Interviewer: The target is UPF0237 protein HMPREF1862_00231, from Varibaculum.

Target sequence: MKKPGSRNREIAGKERKLKHVKAIMTVTGIDHTGIIAAVSQALAQNQVNITNVSQTLMDEYFTMIMQLEFDENQIGLAQVQVAMAPVEEAERLVIKVQAEELFNAMHKL

Starting minibinder: SSELEIIREHFEGKSTSELRRKLRRYRAKLRRLRQEFEENKDDPEKVRILYFKIQFIENAIEILEEILRERAQ

Computed backbone of the complex, before any changes:
């Protein structure tokens, strides 16, 4: 005899998918070997998906903007920012993470 | 802020002539970025990226100008 619990799990699954956060992360610093690897590794270790990357070298400066996606049930936006702090120190970077909607509103995009 | 500190620390040890050369290059880069921004106004993702790059270059130019003014006193 099949249980009503199967239907409840399907509904709960849909609600969890609605808690994915889209964020913009900016990375700046003096360019050196291994920046992208260090940043990407820290994001992957925290189950943060990278959905878009644009980077450029402006003279000696590394600049990169990333679109991120993650499950708020797994990690919050503030915790993503905290997880980047060791990378900021080790690689001498400034890393800022904001919700995509907030980033766009603040920059009138 | 820490971004401005990174920029300033990087430049303070360089010669005045090197800073003047960088300033000229950065002013040229800024003009090109602003032109690209105007050309891509209809693409929200490109505008976001270009706005970030323009802001960074403007900060670098400001710091360069400040250092050069200080050295001229």

Designer: Every structure and binding outcome here is predicted by computation, and none is measured.

Interviewer: What does the first trial, Pro44Arg in the binder's third helix, do?

Designer: Predicted binding is unchanged. Proline has no stable partner, and arginine only grazes the target's Asn104 and Leu109, probably too lightly to matter. The starting design remains the current lead.

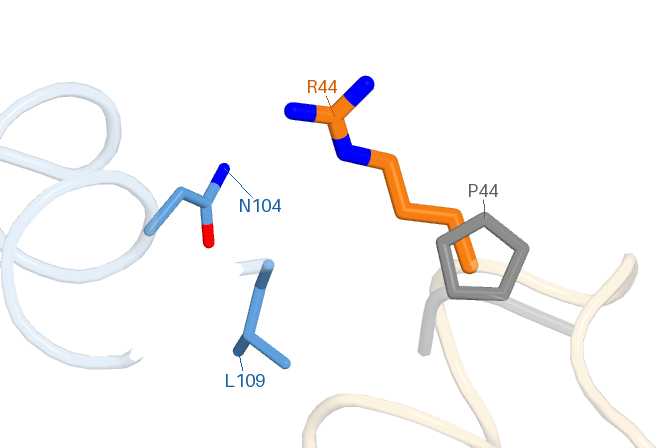
Pro44Arg beside the target's Asn104 and Leu109, with the old side chain gray, the new one orange and target residues blue. Dashes in these pictures mark polar contacts in a single prediction; the discussion ignores those that don't recur across predictions.

Interviewer: And Glu45Asn, next door?

Designer: Predicted affinity stays level. Glutamate merely brushes the target's Asn52, and the shorter, neutral asparagine holds no lasting contact, so little seems to be at stake.

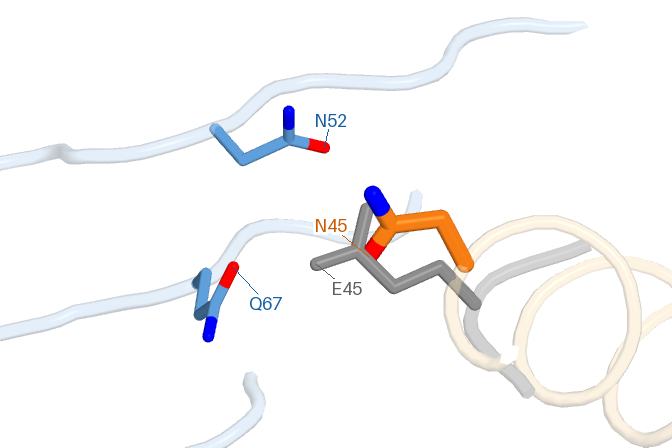
Glu45Asn with the target's Asn52 and Gln67.

Interviewer: What about Glu3Ala + Glu45Lys?

Designer: That pair is expected to hurt. Originally, Glu3 in the first helix skims the target's Thr28, Val94 and Lys96, while Glu45 skims its Asn52. The variant cannot be placed reliably, leaving no new contacts to interpret, and neither substitution can be blamed individually.

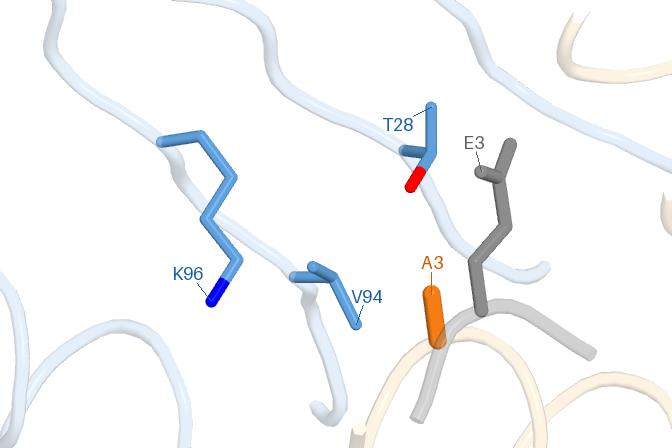
Glu3Ala with the target's Thr28, Val94 and Lys96.

Interviewer: How does Ser2Tyr fare, near the binder's N-terminus?

Designer: The modelled interaction is about as strong as before. Serine hardly reaches the target's Val94. Tyrosine lies against target Arg92 and Val94 and hydrogen-bonds to the backbone of Glu88 and Leu93. Those extra contacts bring no predicted benefit, for no evident reason.

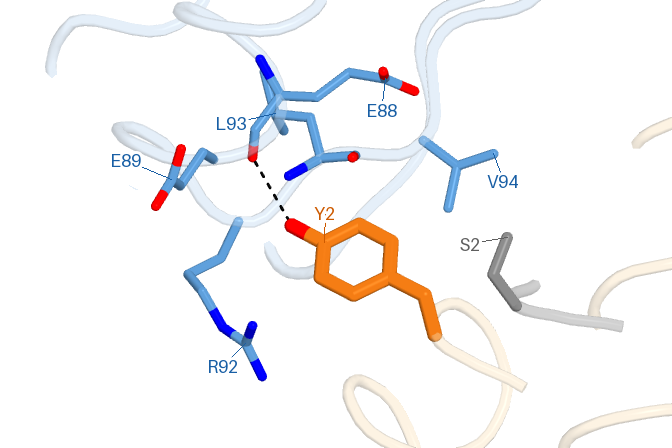
Ser2Tyr with the target's Glu88, Arg92, Leu93 and Val94.

Interviewer: Next is Glu3Thr + Tyr26Trp.

Designer: Predicted binding holds steady. Thr3 turns a light touch on the target's Thr28 into a hydrogen bond. In the second helix, Tyr26 hydrogen-bonds to the target's Asp59 and Glu60; tryptophan keeps the Asp59 bond, loses the other and leans on target Tyr61. Gains and losses may cancel.

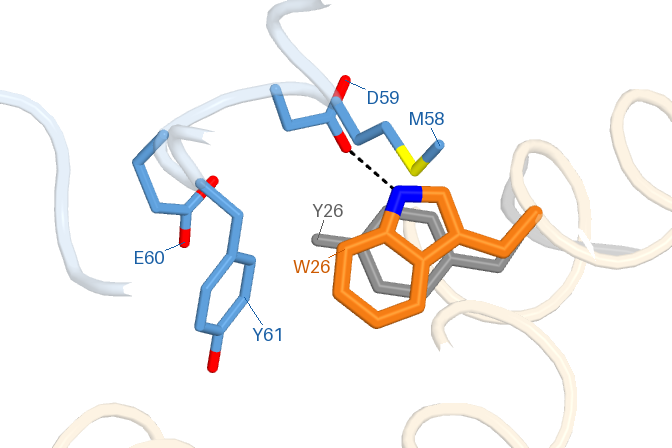
Tyr26Trp with the target's Asp59, Glu60 and Tyr61.

Interviewer: And Ser2Asn?

Designer: It is expected neither to help nor to hurt. Asparagine, like serine, only grazes the target's Val94. With tyrosine also neutral, this position appears tolerant.

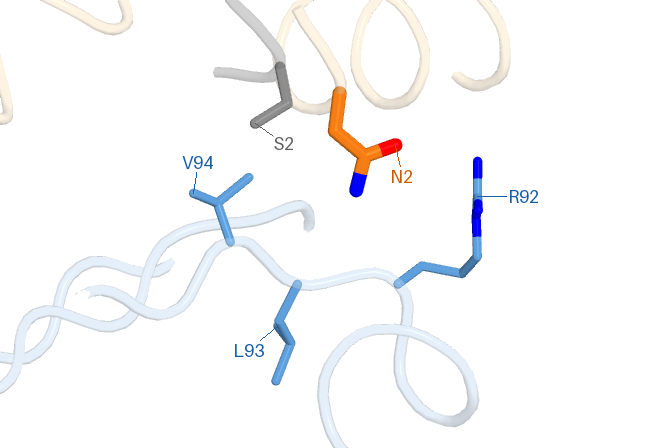
Ser2Asn with the target's Arg92, Leu93 and Val94.

Interviewer: What happens with Phe11His + Phe52Trp?

Designer: The design is about as likely to bind, by the model. In the first helix, His11 keeps phenylalanine's contact with the target's Tyr61 and adds a hydrogen bond. In the third, Phe52 rests on the target's strand residues Thr26, Thr63 and Ile65, and tryptophan extends to Thr28, Met64, Phe103 and His107 too. The larger ring fits, but the pair isn't kept.

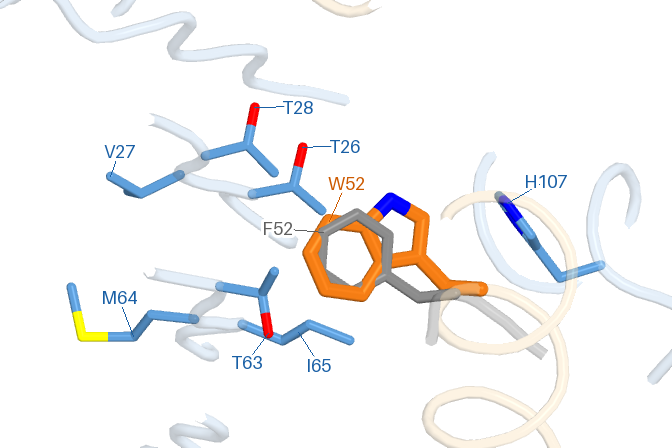
Phe52Trp with the target's Thr26, Thr28, Thr63, Met64, Ile65 and His107.

Interviewer: And Ile7Thr + Phe56Tyr?

Designer: Predicted affinity is much lower. In the current lead, Ile7 in the first helix meets the target's Tyr61, and Phe56 in the third nestles among its Thr28, Met58 and Tyr61. The variant has no trustworthy placement. Both substitutions bring a hydroxyl into nonpolar contacts, where shedding water could be costly, but either or both may be responsible.

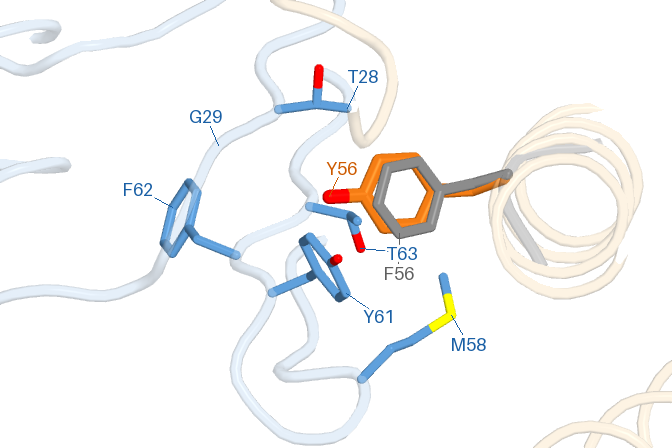
Phe56Tyr, laid onto the earlier design's pose, with the target's Thr28, Met58 and Tyr61.

Interviewer: What does Glu45Ala do?

Designer: Predicted binding doesn't move. Alanine gives up the faint contact with the target's Asn52, again suggesting that this glutamate is dispensable.

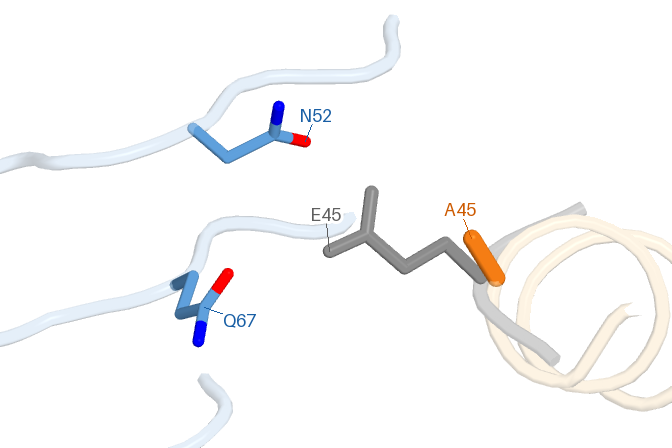
Glu45Ala with the target's Asn52 and Gln67.

Interviewer: And reversing a charge with Glu3Arg?

Designer: The modelled interaction is no stronger or weaker. Arginine settles against the target's Thr28, which glutamate only skims. Apparently neither charge is preferred here.

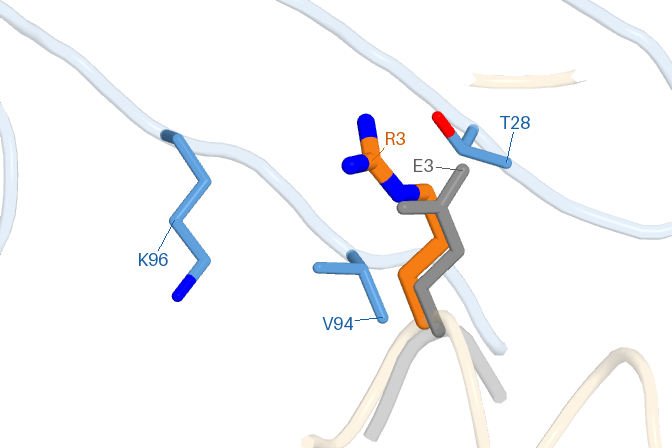
Glu3Arg with the target's Thr28, Val94 and Lys96.

Interviewer: How about Tyr26Trp + Ile67Leu?

Designer: Predicted affinity is essentially the same. Trp26 again keeps the bond to the target's Asp59 and trades the Glu60 bond for contact with Tyr61. Position 67, in the binder's third helix, engages the target with neither side chain. The starting design is still the current lead.

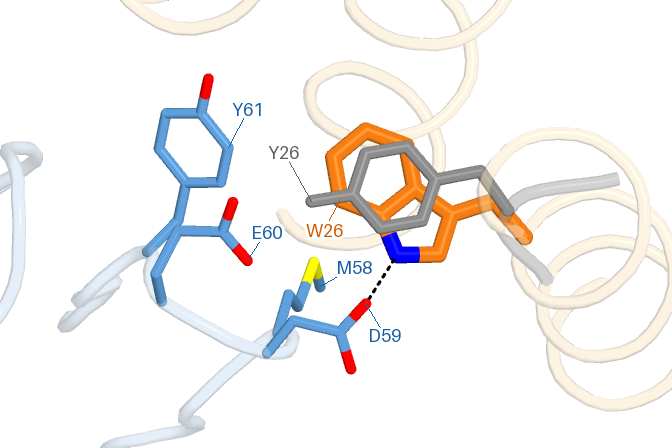
Tyr26Trp with the target's Asp59, Glu60 and Tyr61.

Interviewer: What comes of Lys29Tyr, in the second helix?

Designer: Predicted binding is improved. Lysine has no settled partner, whereas tyrosine lies against the target's Met58. Aromatic rings pair well with methionine, and covering that nonpolar side chain plausibly explains the gain. Elsewhere, binder Lys14 gains a salt bridge with target Glu60. This becomes the current lead.

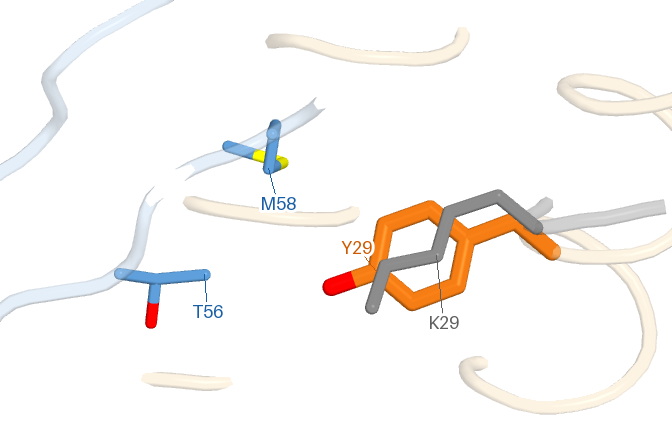
Lys29Tyr with the target's Thr56 and Met58.

Interviewer: And Glu45Asn on this background?

Designer: It leaves predicted binding unchanged, exchanging a slight touch on the target's Asn52 for one on its Gln67. The current lead keeps glutamate.

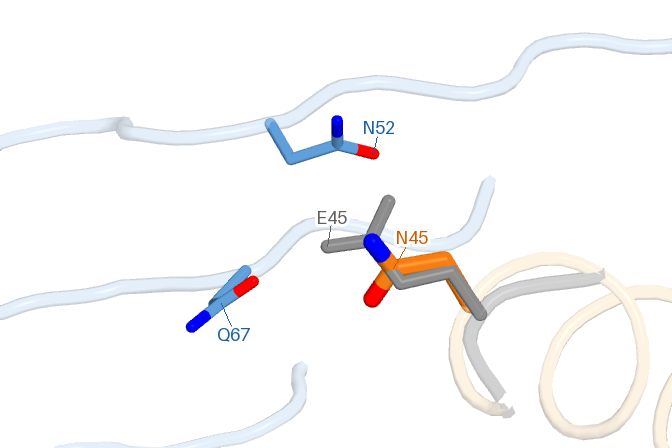
Glu45Asn with the target's Asn52 and Gln67.

Interviewer: What about Lys53Glu, in the third helix?

Designer: By the model, binding is about equally likely. Both side chains hydrogen-bond to the target's Thr56 and rest against Thr56 and Met58. A threonine hydroxyl can donate or accept a hydrogen bond, which may be why either charge serves.

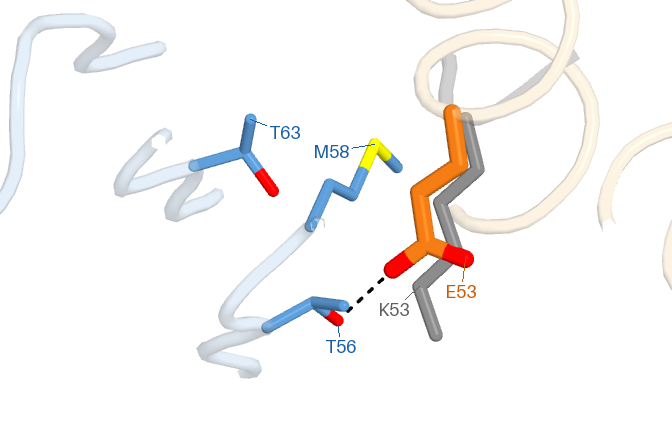
Lys53Glu with the target's Thr56, Met58 and Thr63.

Interviewer: And Ile6Leu, in the first helix?

Designer: Predicted affinity is comparable. Isoleucine contacts the target's Gly29, Ile30 and Val94, while leucine keeps Gly29 and shifts toward Tyr61. That looks like an even exchange of nonpolar contacts, and isoleucine stays.

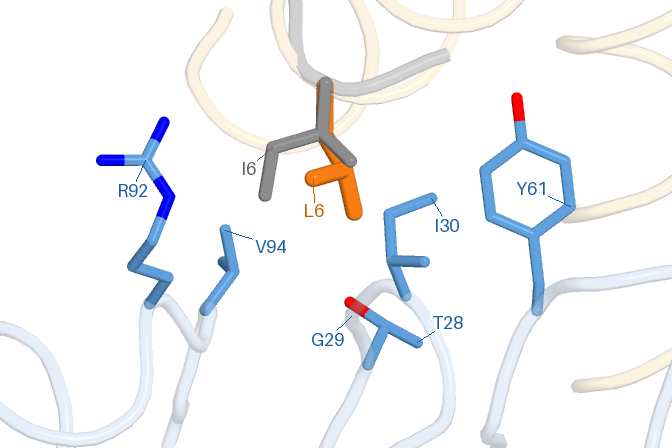
Ile6Leu with the target's Gly29, Ile30, Tyr61 and Val94.

Interviewer: What does Arg48Ile do in the third helix?

Designer: The modelled interaction gets much stronger. Arginine forms a salt bridge with the target's Glu100 and a hydrogen bond with its Asn104, while lying against Ile24, Phe103 and Leu109. Isoleucine sacrifices those polar bonds and fits against Ile24, Glu100 and Phe103. This largely hydrophobic patch probably suits a compact nonpolar group better than a flexible, charged one. The first helix's contacts also shift, with binder Glu9 gaining a salt bridge to target Arg92, so the effect may not be purely local. Ile48 joins Tyr29 in the current lead.

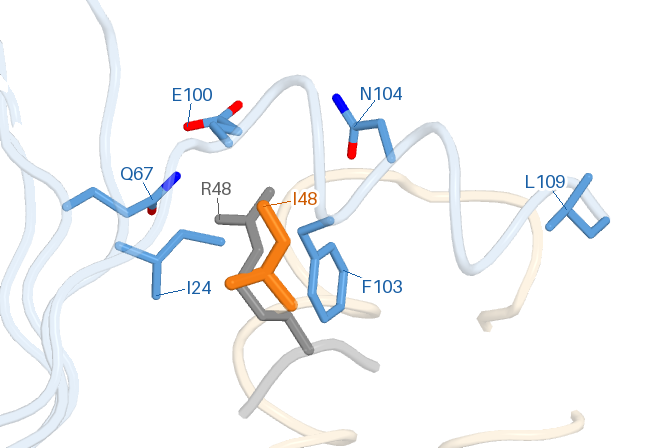
Arg48Ile with the target's Ile24, Glu100, Phe103, Asn104 and Leu109.

Interviewer: And His10Asn + Ile57Val?

Designer: The design is more likely to bind, by the model. In the first helix, His10 touches the target's Ile30 and hydrogen-bonds to its Glu60; asparagine retains only a contact with Glu60. In the third, Val57 meets the target's Met58 just as isoleucine does. The contacts don't explain the gain, and neither substitution can take sole credit. Both are carried forward.

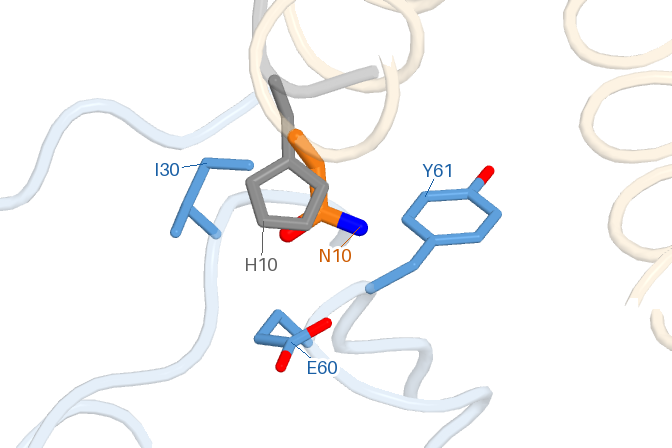
His10Asn with the target's Ile30, Glu60 and Tyr61.

Interviewer: What about Phe11Glu?

Designer: Predicted affinity is higher. In the current lead, Phe11 only brushes the target's Asp59. Glutamate lies against target Tyr61 and hydrogen-bonds to it, while binder Asn10 gains hydrogen bonds to target Glu60 and Tyr61. That network may outweigh having a negative charge near Glu60. His11 also bonds to Tyr61 in its earlier, neutral pairing, so that bond alone may not suffice. Glu11 is kept.

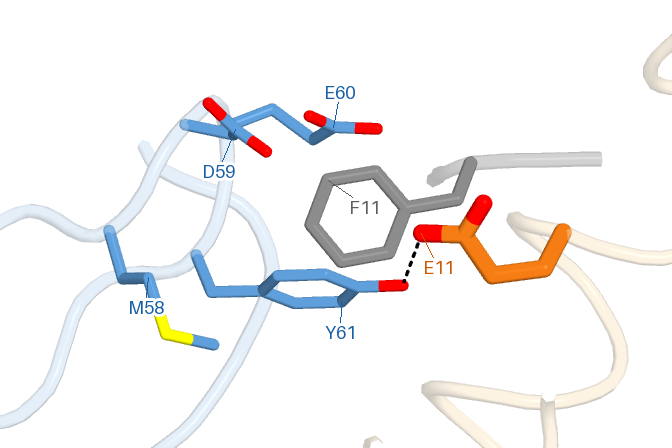
Phe11Glu with the target's Asp59, Glu60 and Tyr61.

Interviewer: Which design comes out best overall?

Designer: The one carrying His10Asn + Phe11Glu + Lys29Tyr + Arg48Ile + Ile57Val. Its predicted binding is greatly improved over the start, and its interface is modelled with confidence.

Final sequence: SSELEIIRENEEGKSTSELRRKLRRYRAYLRRLRQEFEENKDDPEKVIILYFKIQFVENAIEILEEILRERAQ

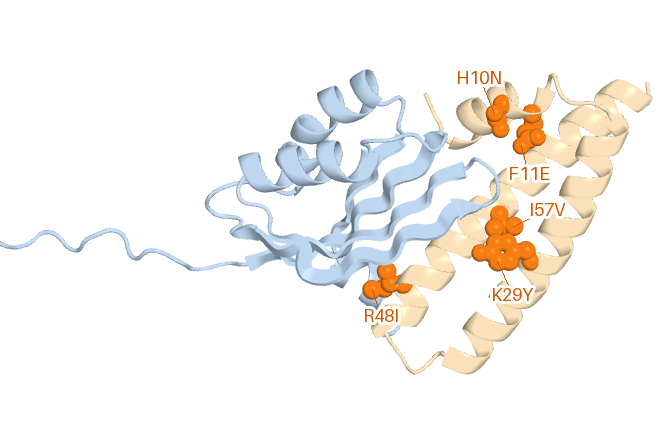
The final complex, with the target pale blue, the binder pale orange and side chains that differ from the start as orange spheres.

Interviewer: So what does this target want from a binder?

Designer: The predictions favor nonpolar coverage of its strands and the adjoining helix. That means a compact hydrophobe at binder position 48 against target Ile24 and Phe103, an aromatic at 52 over target Thr26 and Ile65, and Phe56 among target Thr28, Met58 and Tyr61. Binder Tyr29 and Val57 also cover Met58, while Ile6 meets target Ile30 and Ile7 meets target Tyr61.

Around the target's acidic Asp59 and Glu60 loop and neighboring Tyr61, they favor polar partners: salt bridges from binder Lys14, Lys22 and Arg25, and hydrogen bonds from Asn10, Glu11 and Tyr26. Binder positions 2, 3, 44, 45 and 53 each tolerate change without predicted gain.

They weigh against keeping arginine at 48 for its salt bridge, against adding hydroxyls at 7 and 56 together, and against pairing Ala3 with Lys45.